Designing a minibinder against a DUF6916 domain-containing protein

The target is a DUF6916 domain-containing protein from Methylocucumis oryzae.

Target sequence: MRFYGIDIMLDTISADDLTPYINRPCRVTHVSGHQFELVIASIEQKPNLPKLPNQRAPFSVLLSGALEPAFVFGMMNLEVDTITLLTDVHIERILPPFGTDPNFAYYQIIFN

Starting binder sequence: MRYVFAFQIPKSGGYTEDDRRELARRSAEEFAEYLDVPAEVSVEPVPSSNPNIAVYRATVEVN

Structure prediction before any mutation:
């Protein structure tokens, strides 16, 4: 049942919930109404990050998009097709990761 | 040089805001260890409308 846009469940979402959406076009909408076309480029488990007991295994989500339009950071809703995957998630722009095409803008979400 | 991270930390488990802030700091320090130079880490909360999530932005600053 997690595909029902369990966006209010940012505290329980796992890497497995998002893995099916890798490389699919995403609509990312800022609270101001501006929209961005991104792609979930990869999801990385972060086993070396600290975690509190009984909390989820930390992971990060890398997103990419065109250099224009772009954002630096913000609270965003993320949709694939008509399905809302994440609501009010903070997304931060990062420098292009090593080995990636620097002609794209890159962004990161970190779920502890 | 300056790296910024935003951590989405669940509020569950009976932990305090101080616990979550410290988790964010330790998480940023883990990223900073890969820089292999002295770095300064600072952490501040970010307002979130989701009642089950605390968001912290951490800045890792190197010379």
């Amino acid at each position: 049942m997690r595909f029902y846009g369990i966006d209010i469940m940012l505290d329980t979402i796992s890497a497995d919930d998002l893995t099916p959406y890798i490389n699919r076009p995403c609509r990312v909408t800022h609270v101001s109404g501006h929209q961005f076309e991104l792609v979930i480029a990869s999801i990385e488990q972060k086993p070396n990050l600290p975690k509190l007991p009984n909390q989820r295994a930390p992971f990060s989500v890398l997103l990419s998009g065109a250099l224009e339009p772009a954002f630096v950071f913000g609270m965003m809703n993320l949709e694939v097709d008509t399905i809302t995957l994440l609501t009010d998630v903070h997304i931060e722009r990062i420098l292009p990761p090593f080995g990636t095409d620097p002609n794209f803008a890159y962004y990161q979400i970190i779920f502890n | 040089m300056r790296y910024v991270f935003a951590f989405q930390i669940p509020k569950s488990g009976g932990y305090t805001e101080d616990d979550r802030r410290e988790l964010a700091r330790r998480s940023a320090e883990e990223f900073a260890e890969y820089l292999d130079v002295p770095a300064e880490v600072s952490v501040e909360p970010v307002p979130s409308s989701n009642p089950n999530i605390a968001v912290y932005r951490a800045t890792v600053e190197v010379n």

All structures and binding effects here are model predictions, and experiments might show something different.

1. Where does L23S+E30D+T59V stand relative to the starting design, our first template? Prediction: far behind. In the binder's helix, L23 packs against target loop residues P50, K51 and L52, and E30 against N48 and L49. The shorter serine and aspartate only graze that loop, while position 59 makes no lasting contact either way. Lost packing is a plausible cause.

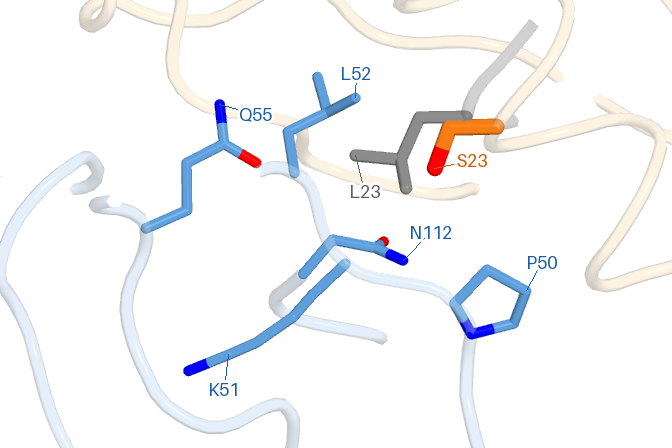
L23S beside target P50, K51 and L52, with the old side chain gray, the new one orange and target residues blue. Each close-up shows one of several predicted models, with close polar atoms joined by dashes; the description keeps to bonds found in a majority of the models.

2. Is I9L+L23E an upgrade over the template? Prediction: no, a large downgrade. The variant has no reliable bound structure. In the template, I9 of the binder's first strand rests on target N112. A charge at binder position 23 may suit target P50 and L52 poorly, but either mutation could be responsible.

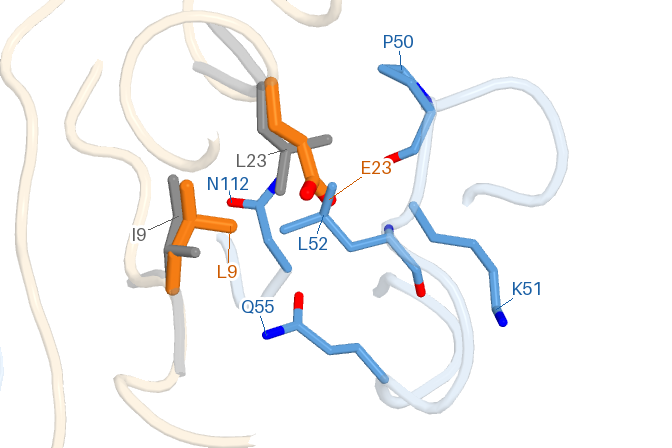
L23E and I9L, overlaid on the template's pose, near target P50, K51, L52 and N112.

3. How does Q8R+S49D affect recognition of the target? Prediction: it suffers severely, and the binder's placement becomes uncertain. Binder Q8 pairs backbones with target I110 and N112 and hydrogen-bonds to the H90 backbone, in a spot that may be too tight for arginine. Binder S49 hydrogen-bonds to target D88, which could repel an aspartate.

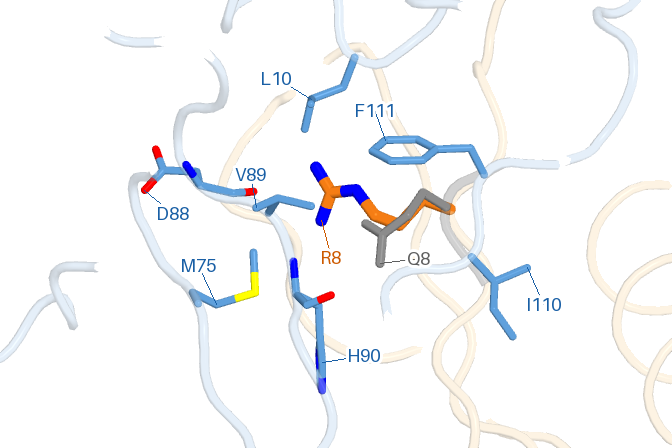
Q8R, overlaid on the template's pose, near target V89, H90, I110 and F111.

4. How does Y34K+V55N rank against the template? Prediction: about level, so the template stays. Binder Y34 only brushes target N48, and lysine makes no persistent contact. In the binder's third strand, V55 packs on target H90, whereas asparagine just skims H90 and M75. Binder M1 gains packing on target L95, perhaps offsetting small losses.

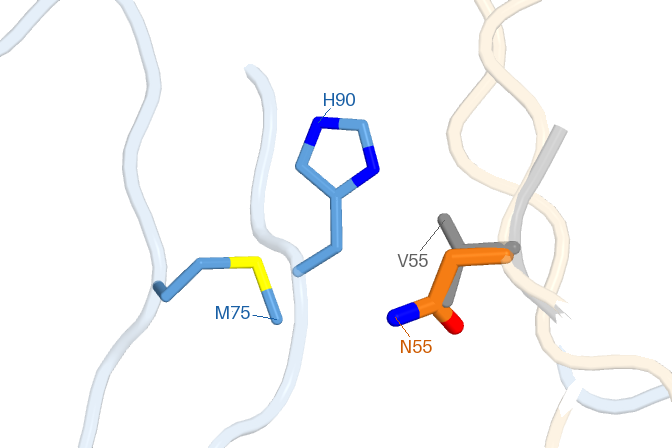
V55N beside target M75 and H90.

5. Does S27W+R57N improve on the template? Prediction: no, it is a steep downgrade, with no dependable docking. Binder S27 hydrogen-bonds to target N112, where a rigid tryptophan may not fit. Binder R57 packs on target F73 and H90 and forms a salt bridge with E92, which neutral asparagine cannot reproduce.

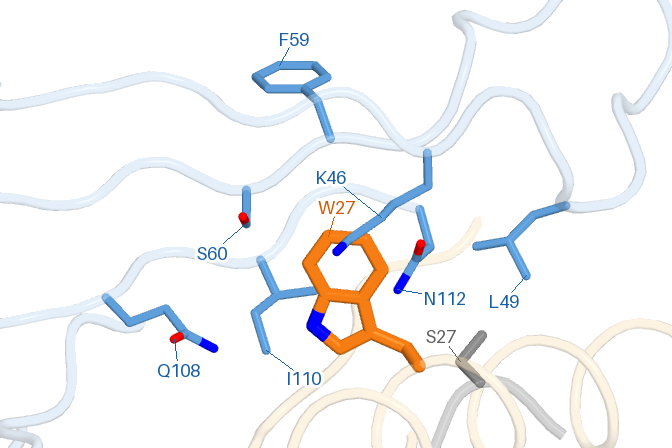
S27W near target K46, L49, I110 and N112.

6. What does A6Q+L23M do to recognition? Prediction: it suffers badly, and no convincing complex emerges. Binder A6 lies against target H90, possibly leaving little room for glutamine. Methionine keeps binder position 23 hydrophobic but may fit the target's P50–L52 stretch differently. The two effects cannot be separated.

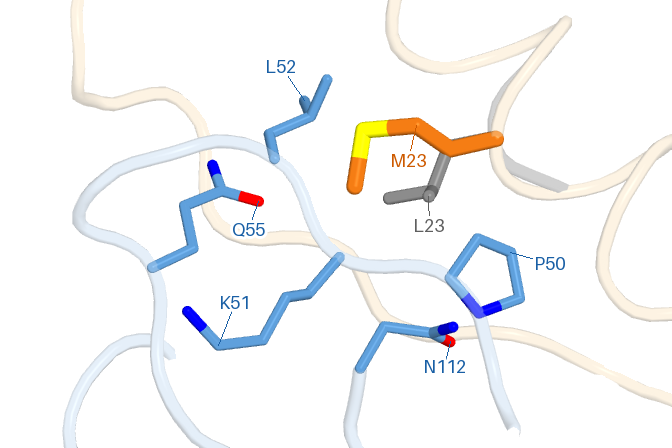
L23M, overlaid on the template's pose, near target P50, K51 and L52.

7. Where does S27R+N52K stand relative to the template? Prediction: ahead. Binder R27 keeps serine's hydrogen bond to target N112 and adds packing on L49 and P50. In a binder loop, K52 retains contact with target D11 and also reaches M9. Both long side chains cover more target surface, which may explain the gain. This variant becomes the template.

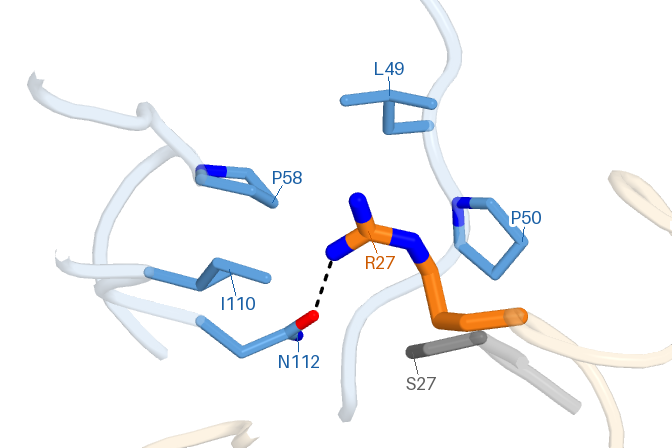
S27R among target L49, P50, P58 and N112.

8. Is V4Y+Y15R+E30Y an upgrade? Prediction: no, a major downgrade, without a trustworthy binding position. In the template, binder Y15 packs on target L52 and P53 and hydrogen-bonds to the P53 backbone, a double role arginine may fill poorly. The new tyrosines could also crowd target E92 and P50, which binder V4 and E30 respectively touch.

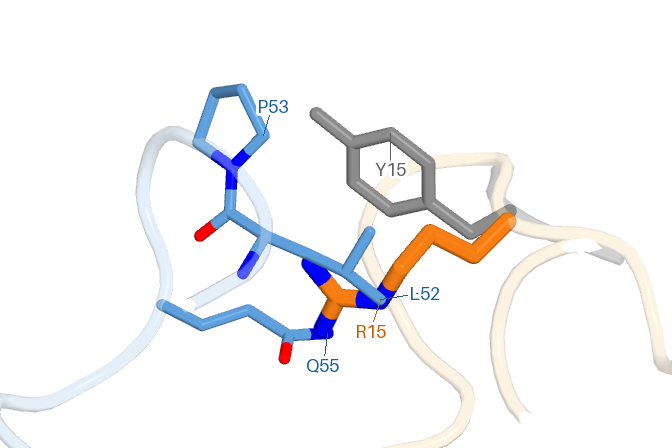
Y15R, overlaid on the template's pose, near target L52, P53 and Q55.

9. What effect does F7Y+L23Y have on recognition? Prediction: it suffers greatly, leaving the complex unresolved. In the template, binder F7 packs on target I110, and binder L23 on P50, K51 and L52. Both mutations add bulk and a hydroxyl, and might be hard to accommodate together, but the contacts do not establish a cause.

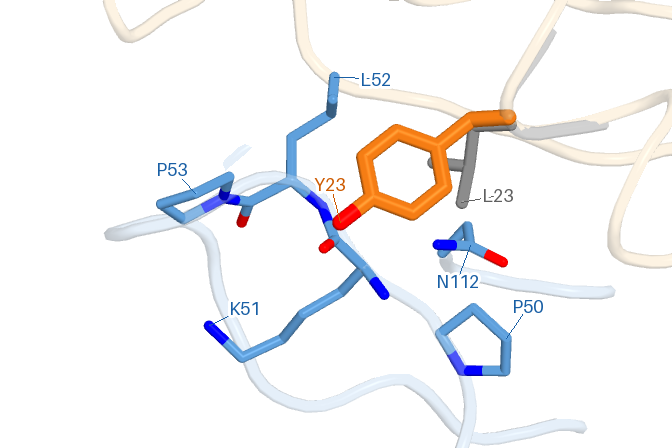
L23Y, overlaid on the template's pose, near target P50, K51, L52 and N112.

10. How does F7Y+Q8N compare with the template? Prediction: roughly level. Binder Y7 packs on target I110 as phenylalanine does. The shorter N8 keeps the backbone pairing and adds a hydrogen bond to the target's I110 backbone, but loses the bond to R56. Binder R27 also loses its bond to target N112. Gains and losses may cancel, and neither mutation is kept.

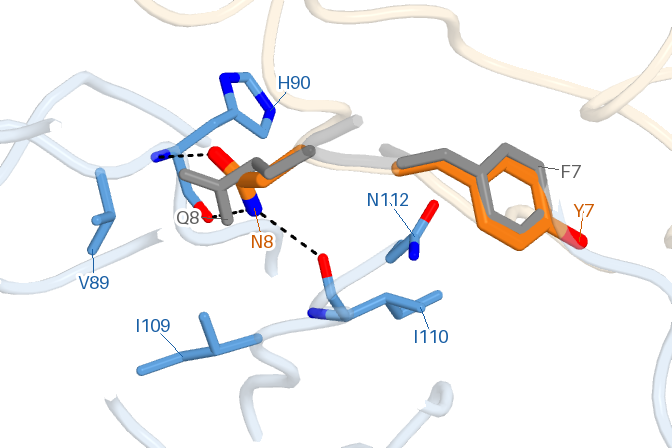
Q8N and F7Y beside target V89, H90, I110 and N112.

11. Is Q8N+V55I a step up from the template? Prediction: yes, it is an upgrade. Binder N8 again hydrogen-bonds to the backbones of target H90 and I110, and now packs on V89 too. Isoleucine, one carbon larger than valine, extends binder position 55 from target H90 to M75. Comparison with variant 10 suggests that I55, retaining F7, or both matter. This becomes the template.

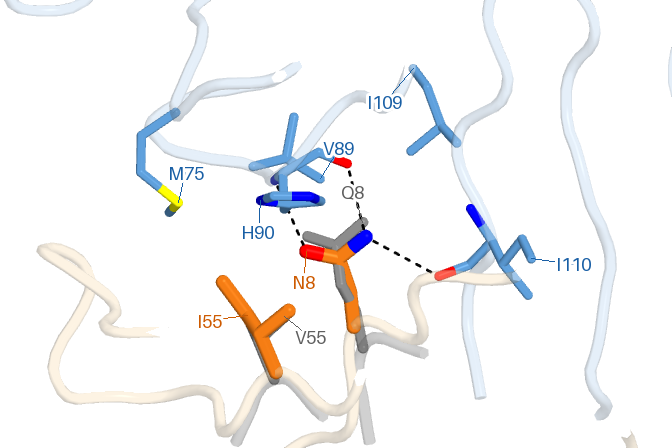
Q8N and V55I beside target M75, V89, H90 and I110.

12. How does recognition respond to V4T+D19K? Prediction: it suffers sharply. Binder T4 trades valine's packing on target E92 for a hydrogen bond, and K19 loses aspartate's faint contact with target L52. Elsewhere, binder P10, Y15 and L23 lose interactions with target Q55, P53 and P50, respectively. A loosened hold on that loop may outweigh the new bond.

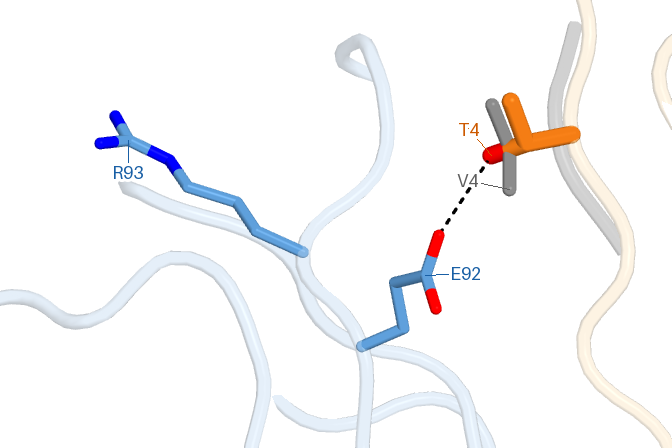
V4T beside target E92 and R93.

13. Where does F7Y+P10L stand against the template? Prediction: behind. Binder Y7 still packs on target I110. At binder position 10, leucine keeps proline's contacts with target D11 and Q55, adds packing on target L10 and R56, and makes a backbone hydrogen bond to N112. Binder R27 loses its bond to target N112, and binder K52 leaves target M9. These mixed changes do not clearly explain the decline.

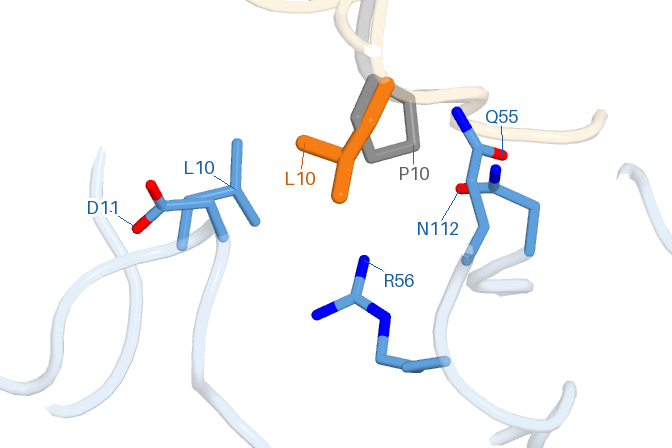
P10L among target L10, D11, Q55, R56 and N112.

14. Does N8Q+R27E count as an upgrade? Prediction: no, it is a downgrade. Binder Q8 keeps the backbone pairing but lacks asparagine's extra bond to target I110 and its packing on V89. Binder E27 forms a salt bridge with target K51 and hydrogen-bonds to N112, yet gives up arginine's packing on L49, P50 and P58. The salt bridge seems insufficient compensation.

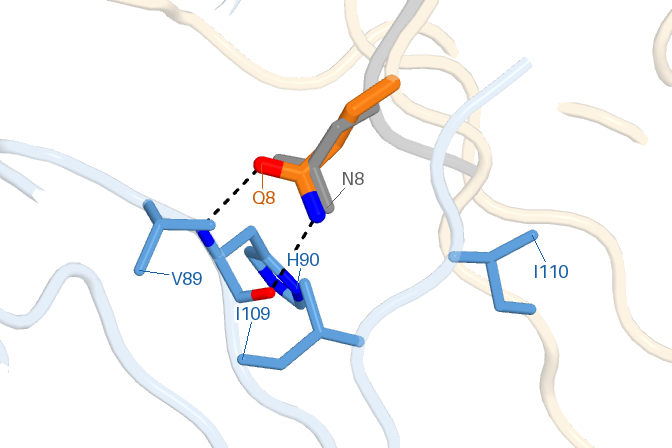
N8Q beside target V89, H90, I109 and I110.

15. What happens to recognition with N8R+E30H+K52G? Prediction: it suffers heavily, and no credible bound arrangement is found. As in variant 3, arginine at binder position 8 may crowd the space beside target H90 and I110. However, binder E30's packing on target P50 and K52's on target M9 are also at stake.

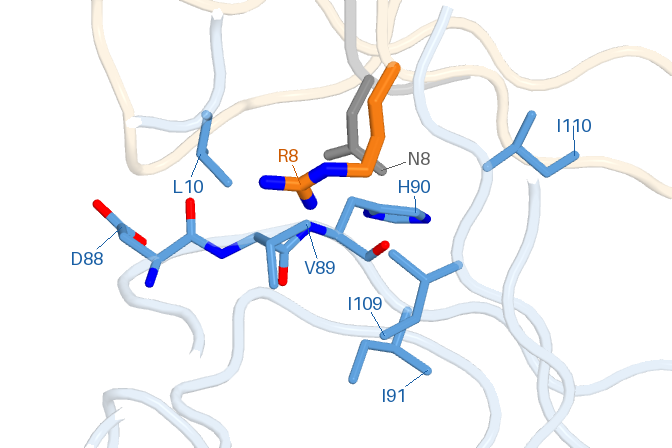
N8R, overlaid on the template's pose, near target V89, H90 and I110.

16. Where does F5L+P10L+L23Y stand relative to the template? Prediction: ahead, and all three are kept. Binder L5 preserves packing on target I110. Binder L10 adds packing on target L10 and R56 and a backbone bond to N112, helped perhaps by the amide hydrogen that proline lacks. Binder Y23 keeps leucine's contacts and hydrogen-bonds to the backbones of target P50 and N112. P10L and L23Y each fare poorly alongside F7Y in variants 13 and 9, so their value probably depends on their neighbours.

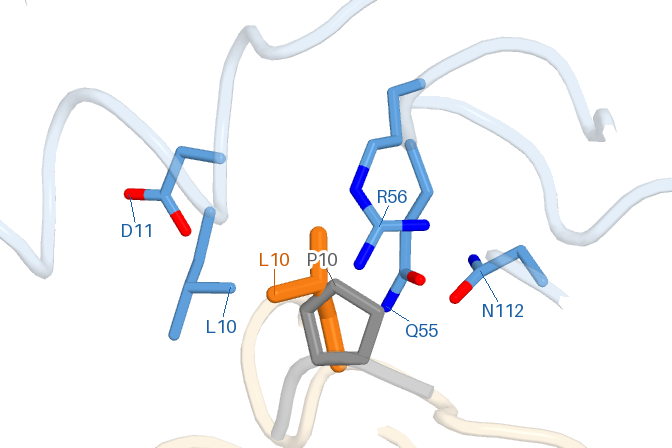
P10L with target L10, D11, Q55, R56 and N112 around it.

Variant 16 is the best design overall, predicted to bind far better than the start, with a confidently modelled interface. It carries F5L+Q8N+P10L+L23Y+S27R+N52K+V55I.

Final binder sequence: MRYVLAFNILKSGGYTEDDRREYARRRAEEFAEYLDVPAEVSVEPVPSSNPKIAIYRATVEVN

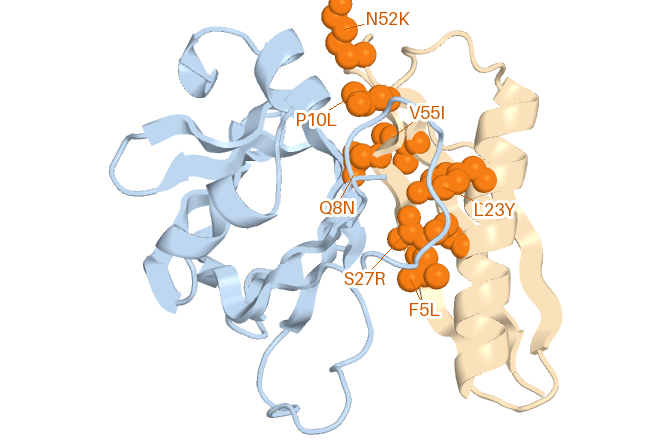
The final complex, with the target pale blue, the binder pale orange and side chains that differ from the start as orange spheres.

What does this target want? The predictions favor a binder strand paired with target I110 and N112. A compact amide at binder position 8 bonds to the target's H90 and I110 backbones, flanked by hydrophobic L5, F7 and L10. On the target's L49–Q55 loop, they favor binder Y15, Y23 and R27, which combine packing with hydrogen bonds to the backbone. Elsewhere, they favor binder I55 against target M75 and H90, R57 paired with target E92, S49 bonded to target D88, and K52 against target L10.

The predictions discourage binder variants with arginine at 8 or 15, serine or glutamate at 23, tryptophan or glutamate at 27, or extra bulk at 6, and no variant with F7Y comes out ahead. Since every mutation is tested in combination, these preferences are inferences, and an added hydrogen bond or salt bridge need not improve predicted binding when packing is lost.